# Fitting a nanobody to an AraC-type helix-turn-helix protein

An aspartate on a helix, flanked by loops and other charged side chains, marks this site on an AraC-type helix-turn-helix protein from an unclassified Dehalobacter. The binder is a 126-residue nanobody. Every structure and binding effect described here is computed, not measured.

Target sequence: MMSLLECFIVKINKQSSPEEIIIQMVEISKVFTHAVSVLTCKEFSIHINRALQYIKRYYAEKITLNQLARYLSLSPSYLSSQINKETHLTLAGNINKIRIEQSKDLLLNSNKPIKEIADAVGYNYQNHFNSIFKGIVGMTPLEFRKKGS

Starting nanobody: QVQLQESGGGLVQAGGSLRLSCAASERIDDLAVIGWFRQGPGKEREFAAAIRISRDRTYYADSVKGRFTISRDNDKNTVYLQMNSLKPDDTAVYYCAAIRPYRPYFKYDQSSYDYWGQGTQVTVSS

Computed backbone of the complex, before any changes:
Amino acid sequence: MMSLLECFIVKINKQSSPEEIIIQMVEISKVFTHAVSVLTCKEFSIHINRALQYIKRYYAEKITLNQLARYLSLSPSYLSSQINKETHLTLAGNINKIRIEQSKDLLLNSNKPIKEIADAVGYNYQNHFNSIFKGIVGMTPLEFRKKGS
Amino acid sequence: QVQLQESGGGLVQAGGSLRLSCAASERIDDLAVIGWFRQGPGKEREFAAAIRISRDRTYYADSVKGRFTISRDNDKNTVYLQMNSLKPDDTAVYYCAAIRPYRPYFKYDQSSYDYWGQGTQVTVSS
């Protein structure tokens, strides 16, 4: 991706007319937009993208390393190491991150009790949800709701 | 397509106990929620109890809490509803229901349940 952008920069530096520069900038924008859209799905390896997609779909369920590895047709140890390598989080860390992100909308856009929101995003106990939420967001779910309302 | 078969209904005296069974045609571990609804004479169908399979979390309506217990047996692909201290108001057709992809707020929304059994009658005499 960077080599393509560098190629376009070199073209512009060859003293093009103002009209040519505008045309080249429009073309660079189109190529860059397309390349970003393609590369966005390649920010992670295919296996980790599939793992994150699985987590995004099933975050409110209990997801085990063995279950996810079986779904991806990978060994559990390989999957665990690749998740850590690419996301810098454990499987549990990735699940919690997605659960907490999903809970923010419910906290701000509904009047549902914190206990019900915790259950809806996958936590059996409110105090565990509160602890994880505070660790990731820096404040309790109740504080977050009050600040955003 | 999941098939659910209820059994264990019948006539029981007030204060008595009864255990309902819900057998699933596939592994219950492949389902998100299995629950029980009931419909009394002239009443709307209402939530009674549910279990969220992957998290082994149980849920009860206030009217049955402390008297009913939901449990499961994976080897038999069966979920049980143990009903103790039965009251005449517990008289109803009891339906087993299941959700495959998880949906929040399933206690309050019957439309969240994808699969339903045919029901089993429970009658509690005074």
């Amino acid at each position: 991706m960077m080599s393509l952008l560098e190629c376009f920069i070199v073209k512009i530096n060859k003293q093009s007319s103002p009209e040519e520069i505008i045309i080249q900038m429009v073309e660079i924008s189109k190529v860059f937009t397309h390349a970003v859209s393609v590369l966005t799905c390649k920010e992670f390896s295919i296996h980790i993208n599939r793992a994150l997609q699985y987590i995004k779909r099933y975050y409110a369920e209990k997801i085990t390393l063995n279950q996810l590895a079986r779904y991806l047709s990978l060994s559990p140890s390989y999957l665990s190491s690749q998740i850590n390598k690419e996301t810098h989080l454990t499987l549990a860390g990735n699940i919690n991150k997605i659960r907490i992100e999903q809970s923010k909308d419910l906290l701000l856009n509904s009047n549902k009790p914190i206990k019900e929101i915790a259950d809806a995003v996958g936590y059996n106990y409110q105090n565990h949800f509160n602890s994880i939420f505070k660790g990731i967001v820096g404040m309790t779910p109740l504080e977050f709701r009050k600040k955003g309302s | 397509q999941v098939q659910l078969q209820e059994s264990g209904g019948g006539l029981v005296q007030a204060g008595g106990s009864l255990r309902l069974s819900c057998a699933a045609s596939e592994r219950i571990d492949d389902l998100a929620v299995i629950g029980w609804f009931r419909q009394g004479p002239g009443k709307e169908r209402e939530f009674a109890a549910a279990i969220r399979i992957s998290r082994d979390r149980t849920y009860y309506a206030d009217s049955v809490k402390g008297r009913f217990t939901i449990s499961r047996d994976n080897d038999k692909n069966t979920v049980y509803l143990q009903m103790n201290s039965l009251k005449p108001d517990d008289t109803a057709v009891y339906y087993c229901a299941a959700i495959r992809p998880y949906r929040p707020y399933f206690k309050y929304d019957q439309s969240s349940y994808d699969y339903w059994g045919q029901g089993t009658q429970v009658t509690v005499s005074s």

Numbering runs sequentially along each chain, without an antibody scheme. The aspartate is the target's D119. At the start, the binder's CDR2 loop surrounds it with R52, R55, R57 and Y59, while CDR3 rests against the target's A60, E61, K112 and A120. Substitutions are always in the binder, and each mutant is compared with the working design, the best so far.

## The loops around the site

Is predicted binding impaired by A32N with Y108M? Yes, severely. Binder A32 in CDR1 only grazes target E61, and Y108 in CDR3 only grazes target E116, yet the mutant cannot be docked reliably. Such light contacts do not explain the loss.

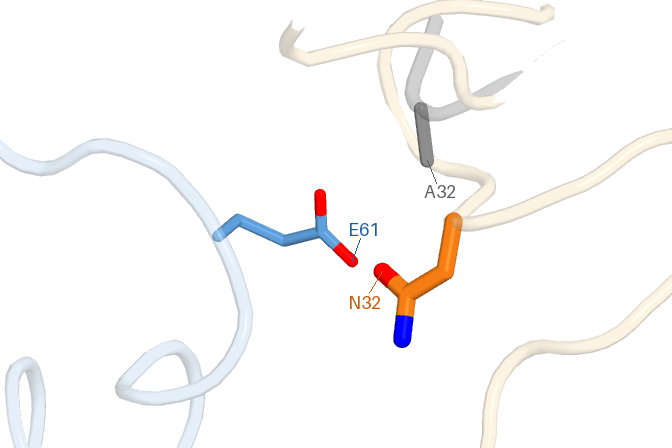
A32N near target E61, with the old side chain gray, the new one orange and target residues blue. These views use one predicted model apiece and draw its polar contacts as dashes; a bond that most other predictions lack is treated as absent in the text.

Does the R57K, I99A mutant lose affinity? No, it is predicted to gain a great deal, and becomes the working design. In CDR2, arginine's salt bridge to target D119 gives way to a lysine that lies against target N124 and hydrogen-bonds to its backbone. CDR3 position 99 makes no lasting contact either way, but nearby P101 now meets target Y58 and E61. Either substitution could be responsible.

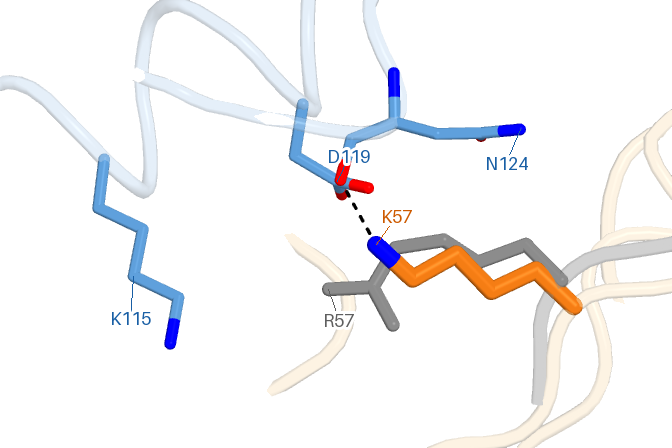
R57K with target K115, D119 and N124.

How does Y102G with D114E stack up against the working design? It comes out ahead in predicted binding, and both CDR3 substitutions are carried forward. Glycine gives up the tyrosine's packing on target R57 and Y58, while position 114 stays off the interface. Binder K107 gains a salt bridge to target E116, so perhaps the loop settles differently.

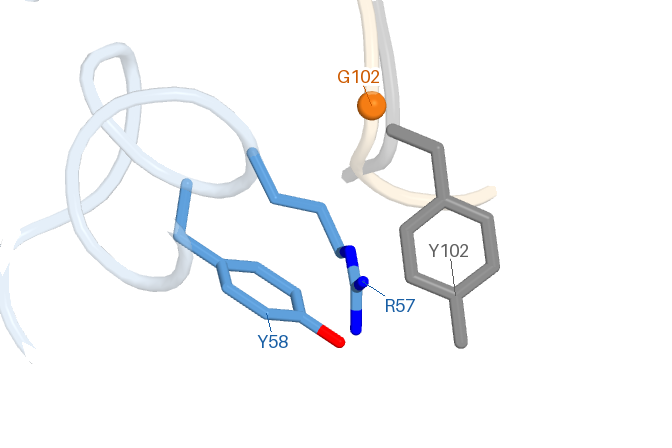
Y102G beside target R57 and Y58.

With D30S and K107V, is binding tightened or loosened? Tightened, by the look of the prediction, so both join the working design. Position 30 in CDR1 has no steady contact. Valine in CDR3 surrenders the lysine's salt bridges to target E116 and D119, but binder K57 now pairs with D119. That acid may already have enough positive partners in CDR2.

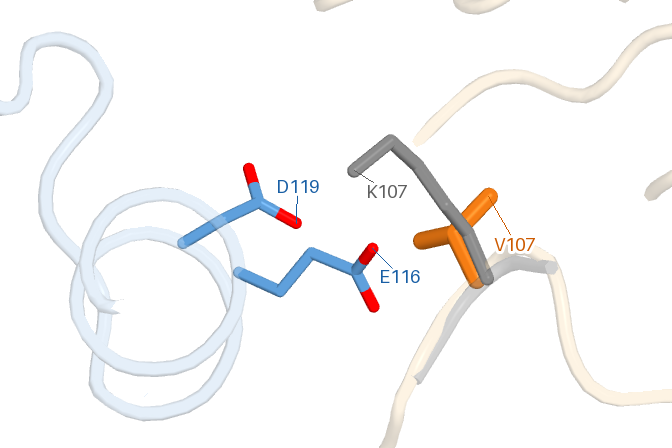
K107V near target E116 and D119.

## CDR2 and the middle of CDR3

Would you keep or drop S54T with Y105W? Either would do, since predicted binding hardly shifts; the working design stays. In CDR2, threonine retains serine's hydroxyl and its hydrogen bonds to target E61 and the K62 backbone. In CDR3, tryptophan merely brushes target A120, as tyrosine does.

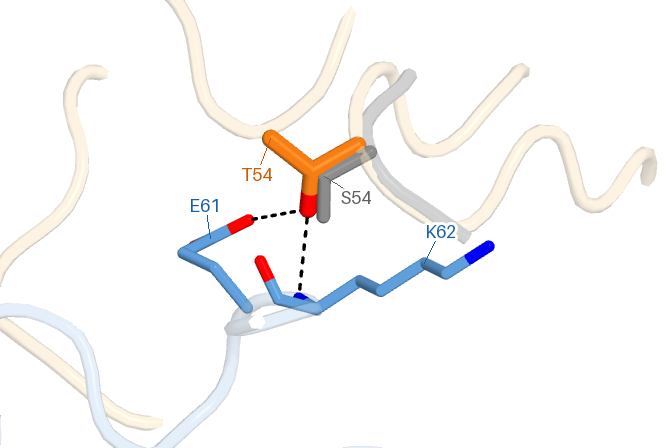
S54T against target E61 and K62.

Is predicted binding impaired by K57R with P104G? No, it is preserved, and the working design stands. Arginine holds target N124 but lacks lysine's bridge to D119. Glycine abandons proline's CDR3 contacts with target Y59, L106 and A120. Binder Y105 picks up Y59 and A120, which may compensate.

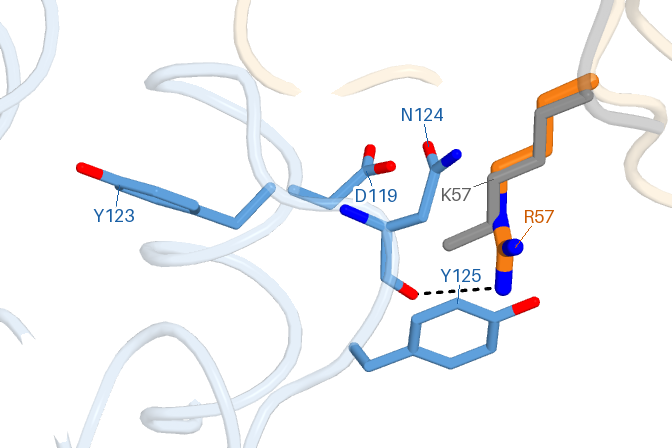
K57R with target D119, Y123, N124 and Y125.

Does the K57R, P104L mutant lose affinity? No, predicted affinity is about the same, and neither substitution is adopted. Arginine behaves as before, while leucine covers target L106 and A120 but misses Y59. These two mutants suggest that lysine at 57 is not indispensable.

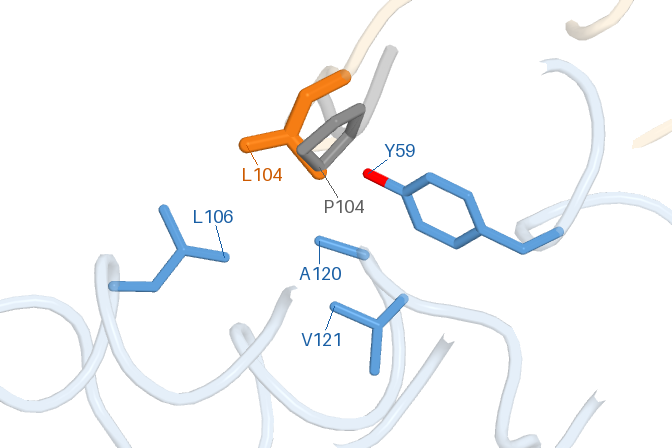
P104L by target Y59, L106, A120 and V121.

How does R55Y with G102Y compare on predicted binding? It falls behind the working design. Binder R55 bridges to target D119 and hydrogen-bonds to N124 and the backbones of A60 and D119. Tyrosine trades these for packing on target E61 and K62 and hydrogen bonds to target R99 and the G122 backbone. Binder Y102 regains target R57 and Y58. Either the lost charge or the restored ring could be the cost.

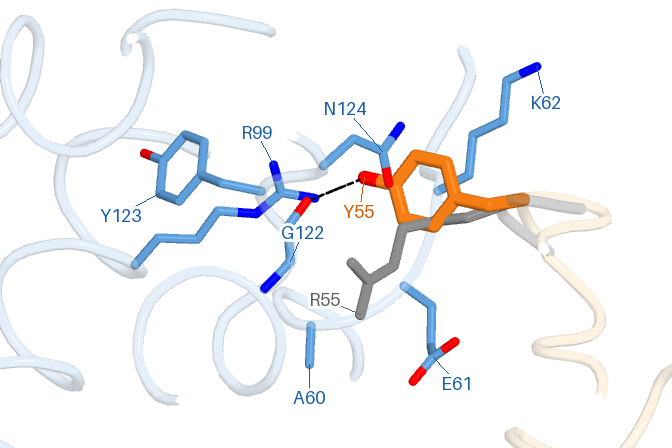
R55Y among target A60, E61, K62, R99, G122, Y123 and N124.

With R55Q and Y59I, is the modelled grip tightened or loosened? Loosened, it appears. Of arginine's contacts, glutamine keeps only the hydrogen bond to target A60's backbone. Isoleucine lacks the hydroxyl that binder Y59 offers D119, and scarcely reaches it. Both substitutions pull support from the same aspartate, a plausible reason for the decline.

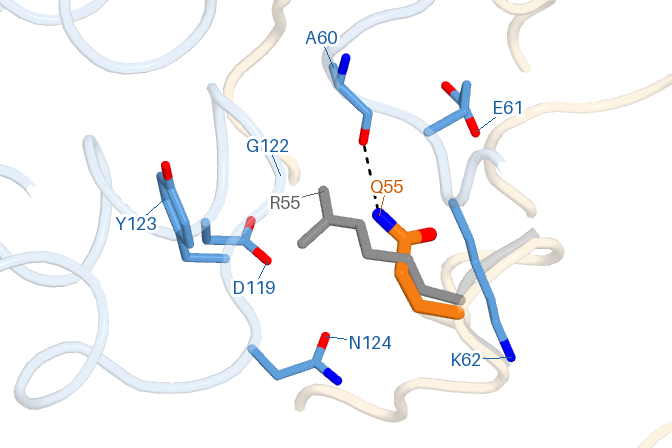
R55Q with target A60, E61, K62, D119, G122, Y123 and N124.

## Facing target E61 and K112

Would you keep or drop S54L with D109F? Drop it; predicted binding suffers badly. Leucine touches target E61 but cannot make serine's hydrogen bonds. In CDR3, phenylalanine replaces a salt bridge to target K112 with simple packing. Polar partners on both sides of the site are left facing hydrocarbon.

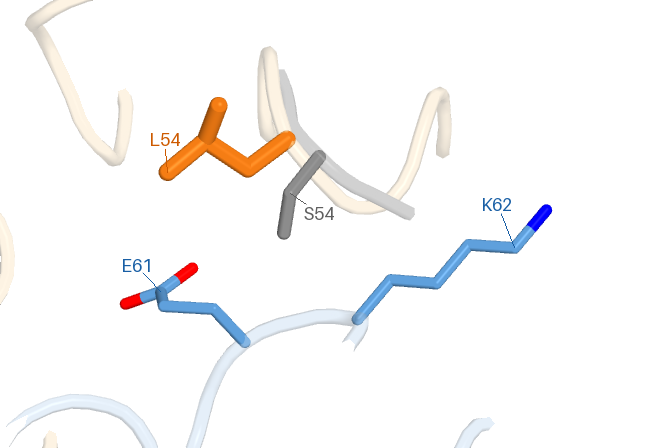
S54L beside target E61 and K62.

Is predicted binding impaired by S54H with G102R? Yes, greatly. Histidine is polar, yet it only rests on target E61 without reproducing serine's hydrogen bonds. The new arginine brings positive charge close to target R57, so repulsion may contribute.

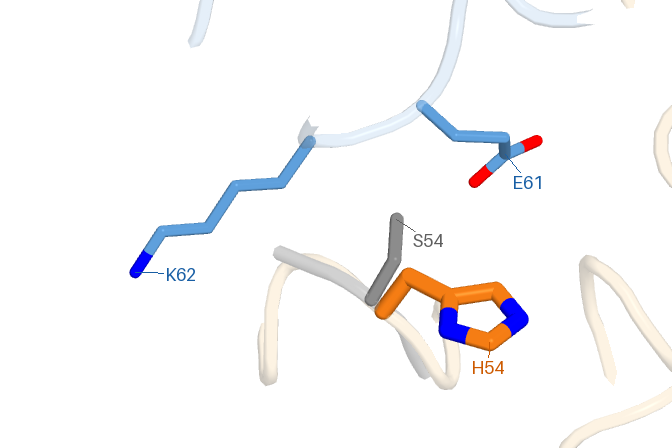
S54H beside target E61 and K62.

Does the S54I, D109I mutant lose affinity? Yes, a large loss is predicted. Isoleucine at 54 lies against target E61 and K62 without hydrogen bonding, and at 109 it loses hold of target K112. Threonine, also branched, is tolerated at 54, which hints that the hydroxyl matters.

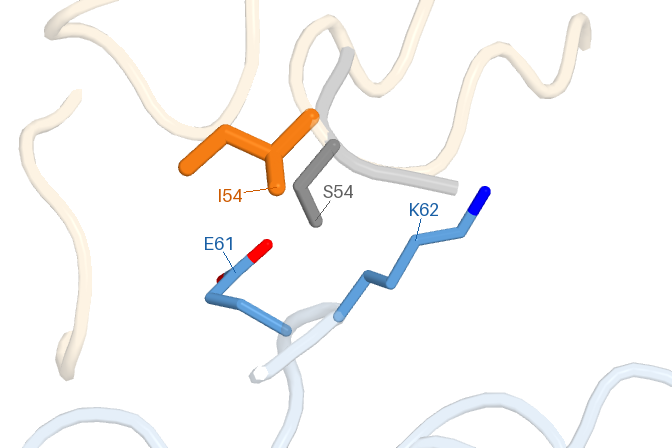
S54I against target E61 and K62.

How does I34V with D109E stack up? Roughly level in predicted binding, leaving the working design in place. Position 34 in CDR1 has no lasting target contact with either side chain. Glutamate keeps the salt bridge to target K112, so an acid of either length seems to serve.

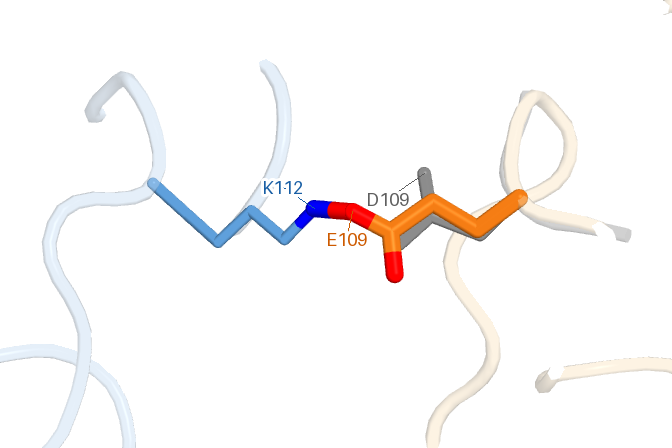
D109E with target K112.

With A32K and D109Y, is binding tightened or loosened? Much loosened, according to the prediction. Lysine meets target E61 without forming a salt bridge. Tyrosine lies against target K112 and E116 and hydrogen-bonds to the latter, but has no charge to pair with K112. The added contacts apparently cannot offset that loss, though crowding at 32 may also count.

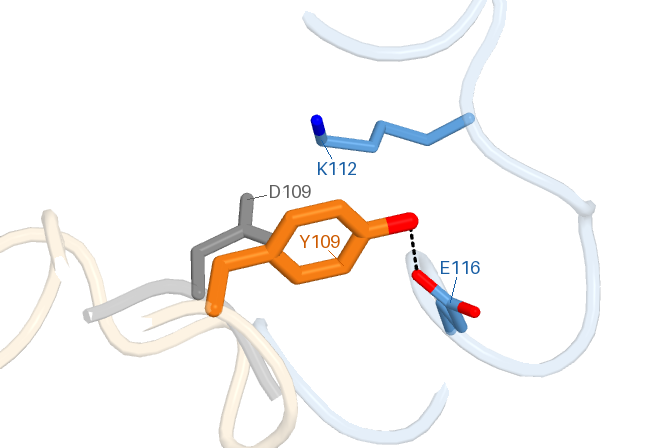
D109Y with target K112 and E116.

## Around the D119 helix and across the site

Would you keep or drop Y59F with P104F? It makes little predicted difference, so the working design remains. Phenylalanine at 59 still leans on target D119, suggesting that the hydroxyl is dispensable. At 104, proline's packing dwindles to a faint touch on target A120, and the contacts do not show why this is tolerated.

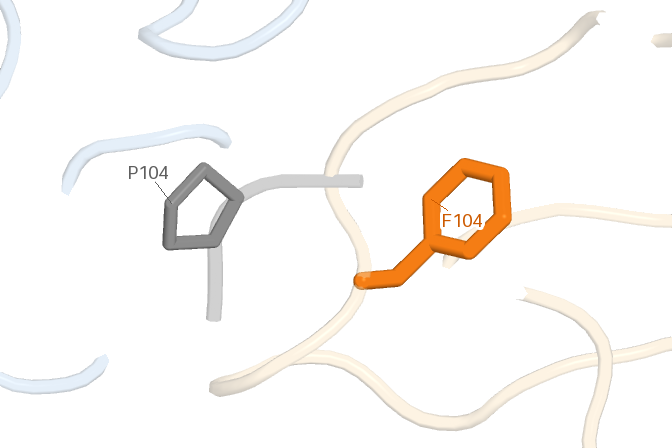
P104F, with the old binder laid onto the new pose and no target residue close enough to draw.

Is predicted binding impaired by R52V with F106L? Yes, drastically, and no dependable arrangement of the complex emerges. Valine removes a CDR2 salt bridge to target D119. Leucine replaces a CDR3 ring that nestles among target L106, K112, E116, I117 and A120. Either could be an anchor, and this mutant cannot separate them.

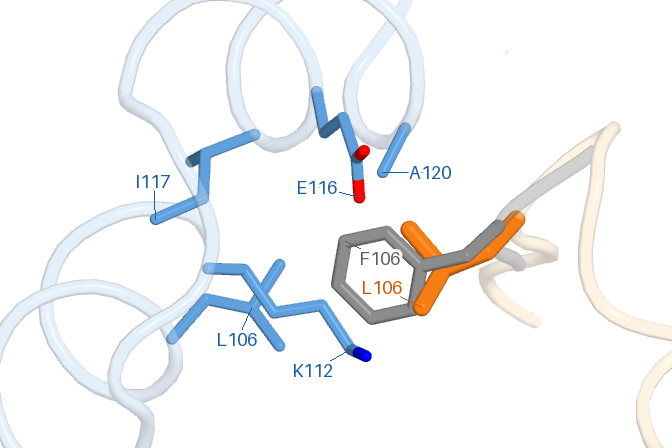
F106L among target L106, K112, E116, I117 and A120.

Does the S54R, D109W mutant lose affinity? Yes, predicted affinity falls sharply. Arginine might seem a natural partner for target E61, but it forms no salt bridge. It packs on target E61 and Y58 and hydrogen-bonds to target Y54, giving up serine's bonds. Tryptophan lies against target K112 without balancing its charge.

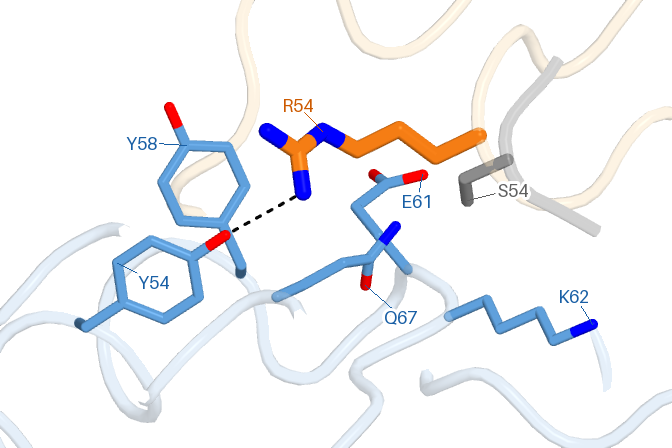
R54, from the S54R substitution, with target Y54, Y58, E61, K62 and Q67.

## What this target wants

The best design carries D30S, R57K, I99A, Y102G, K107V and D114E. It is predicted to bind far better than the starting nanobody, with a confidently modelled interface.

Its sequence: QVQLQESGGGLVQAGGSLRLSCAASERIDSLAVIGWFRQGPGKEREFAAAIRISRDKTYYADSVKGRFTISRDNDKNTVYLQMNSLKPDDTAVYYCAAARPGRPYFVYDQSSYEYWGQGTQVTVSS

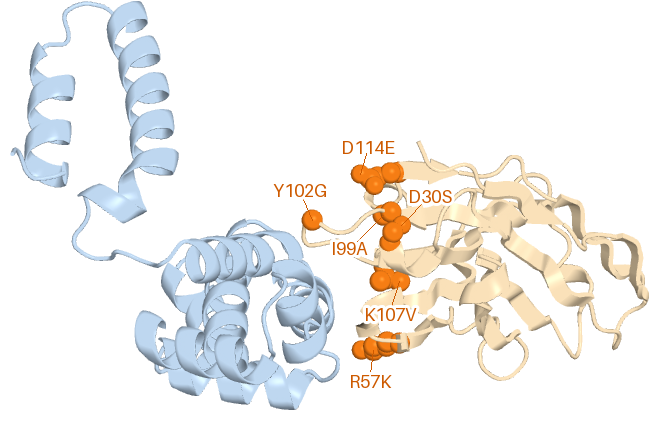
The final complex, with the target pale blue, the binder pale orange and side chains that differ from the start as orange spheres.

Because the substitutions come in pairs, each preference is an inference. The predictions favor positive CDR2 side chains around target D119: arginines at binder 52 and 55, and lysine or arginine at 57, which reaches target N124. An aromatic ring at binder 59 completes the group.

They also favor a small hydroxyl side chain at binder 54, serine or threonine, for target E61 and the K62 backbone, and an acid at binder 109 for target K112. Binder F106 supplies the broadest packing, around target L106, I117 and A120, while P101 covers target Y58 and E61. Binder 104 accepts a wide range of sizes.

The predictions argue against bulky or hydroxyl-free side chains at binder 54, losing the charge at 55 or 109, enlarging A32, and placing a positive residue at 102 beside target R57. Here, well-matched polar partners appear to count for more than extra contact surface.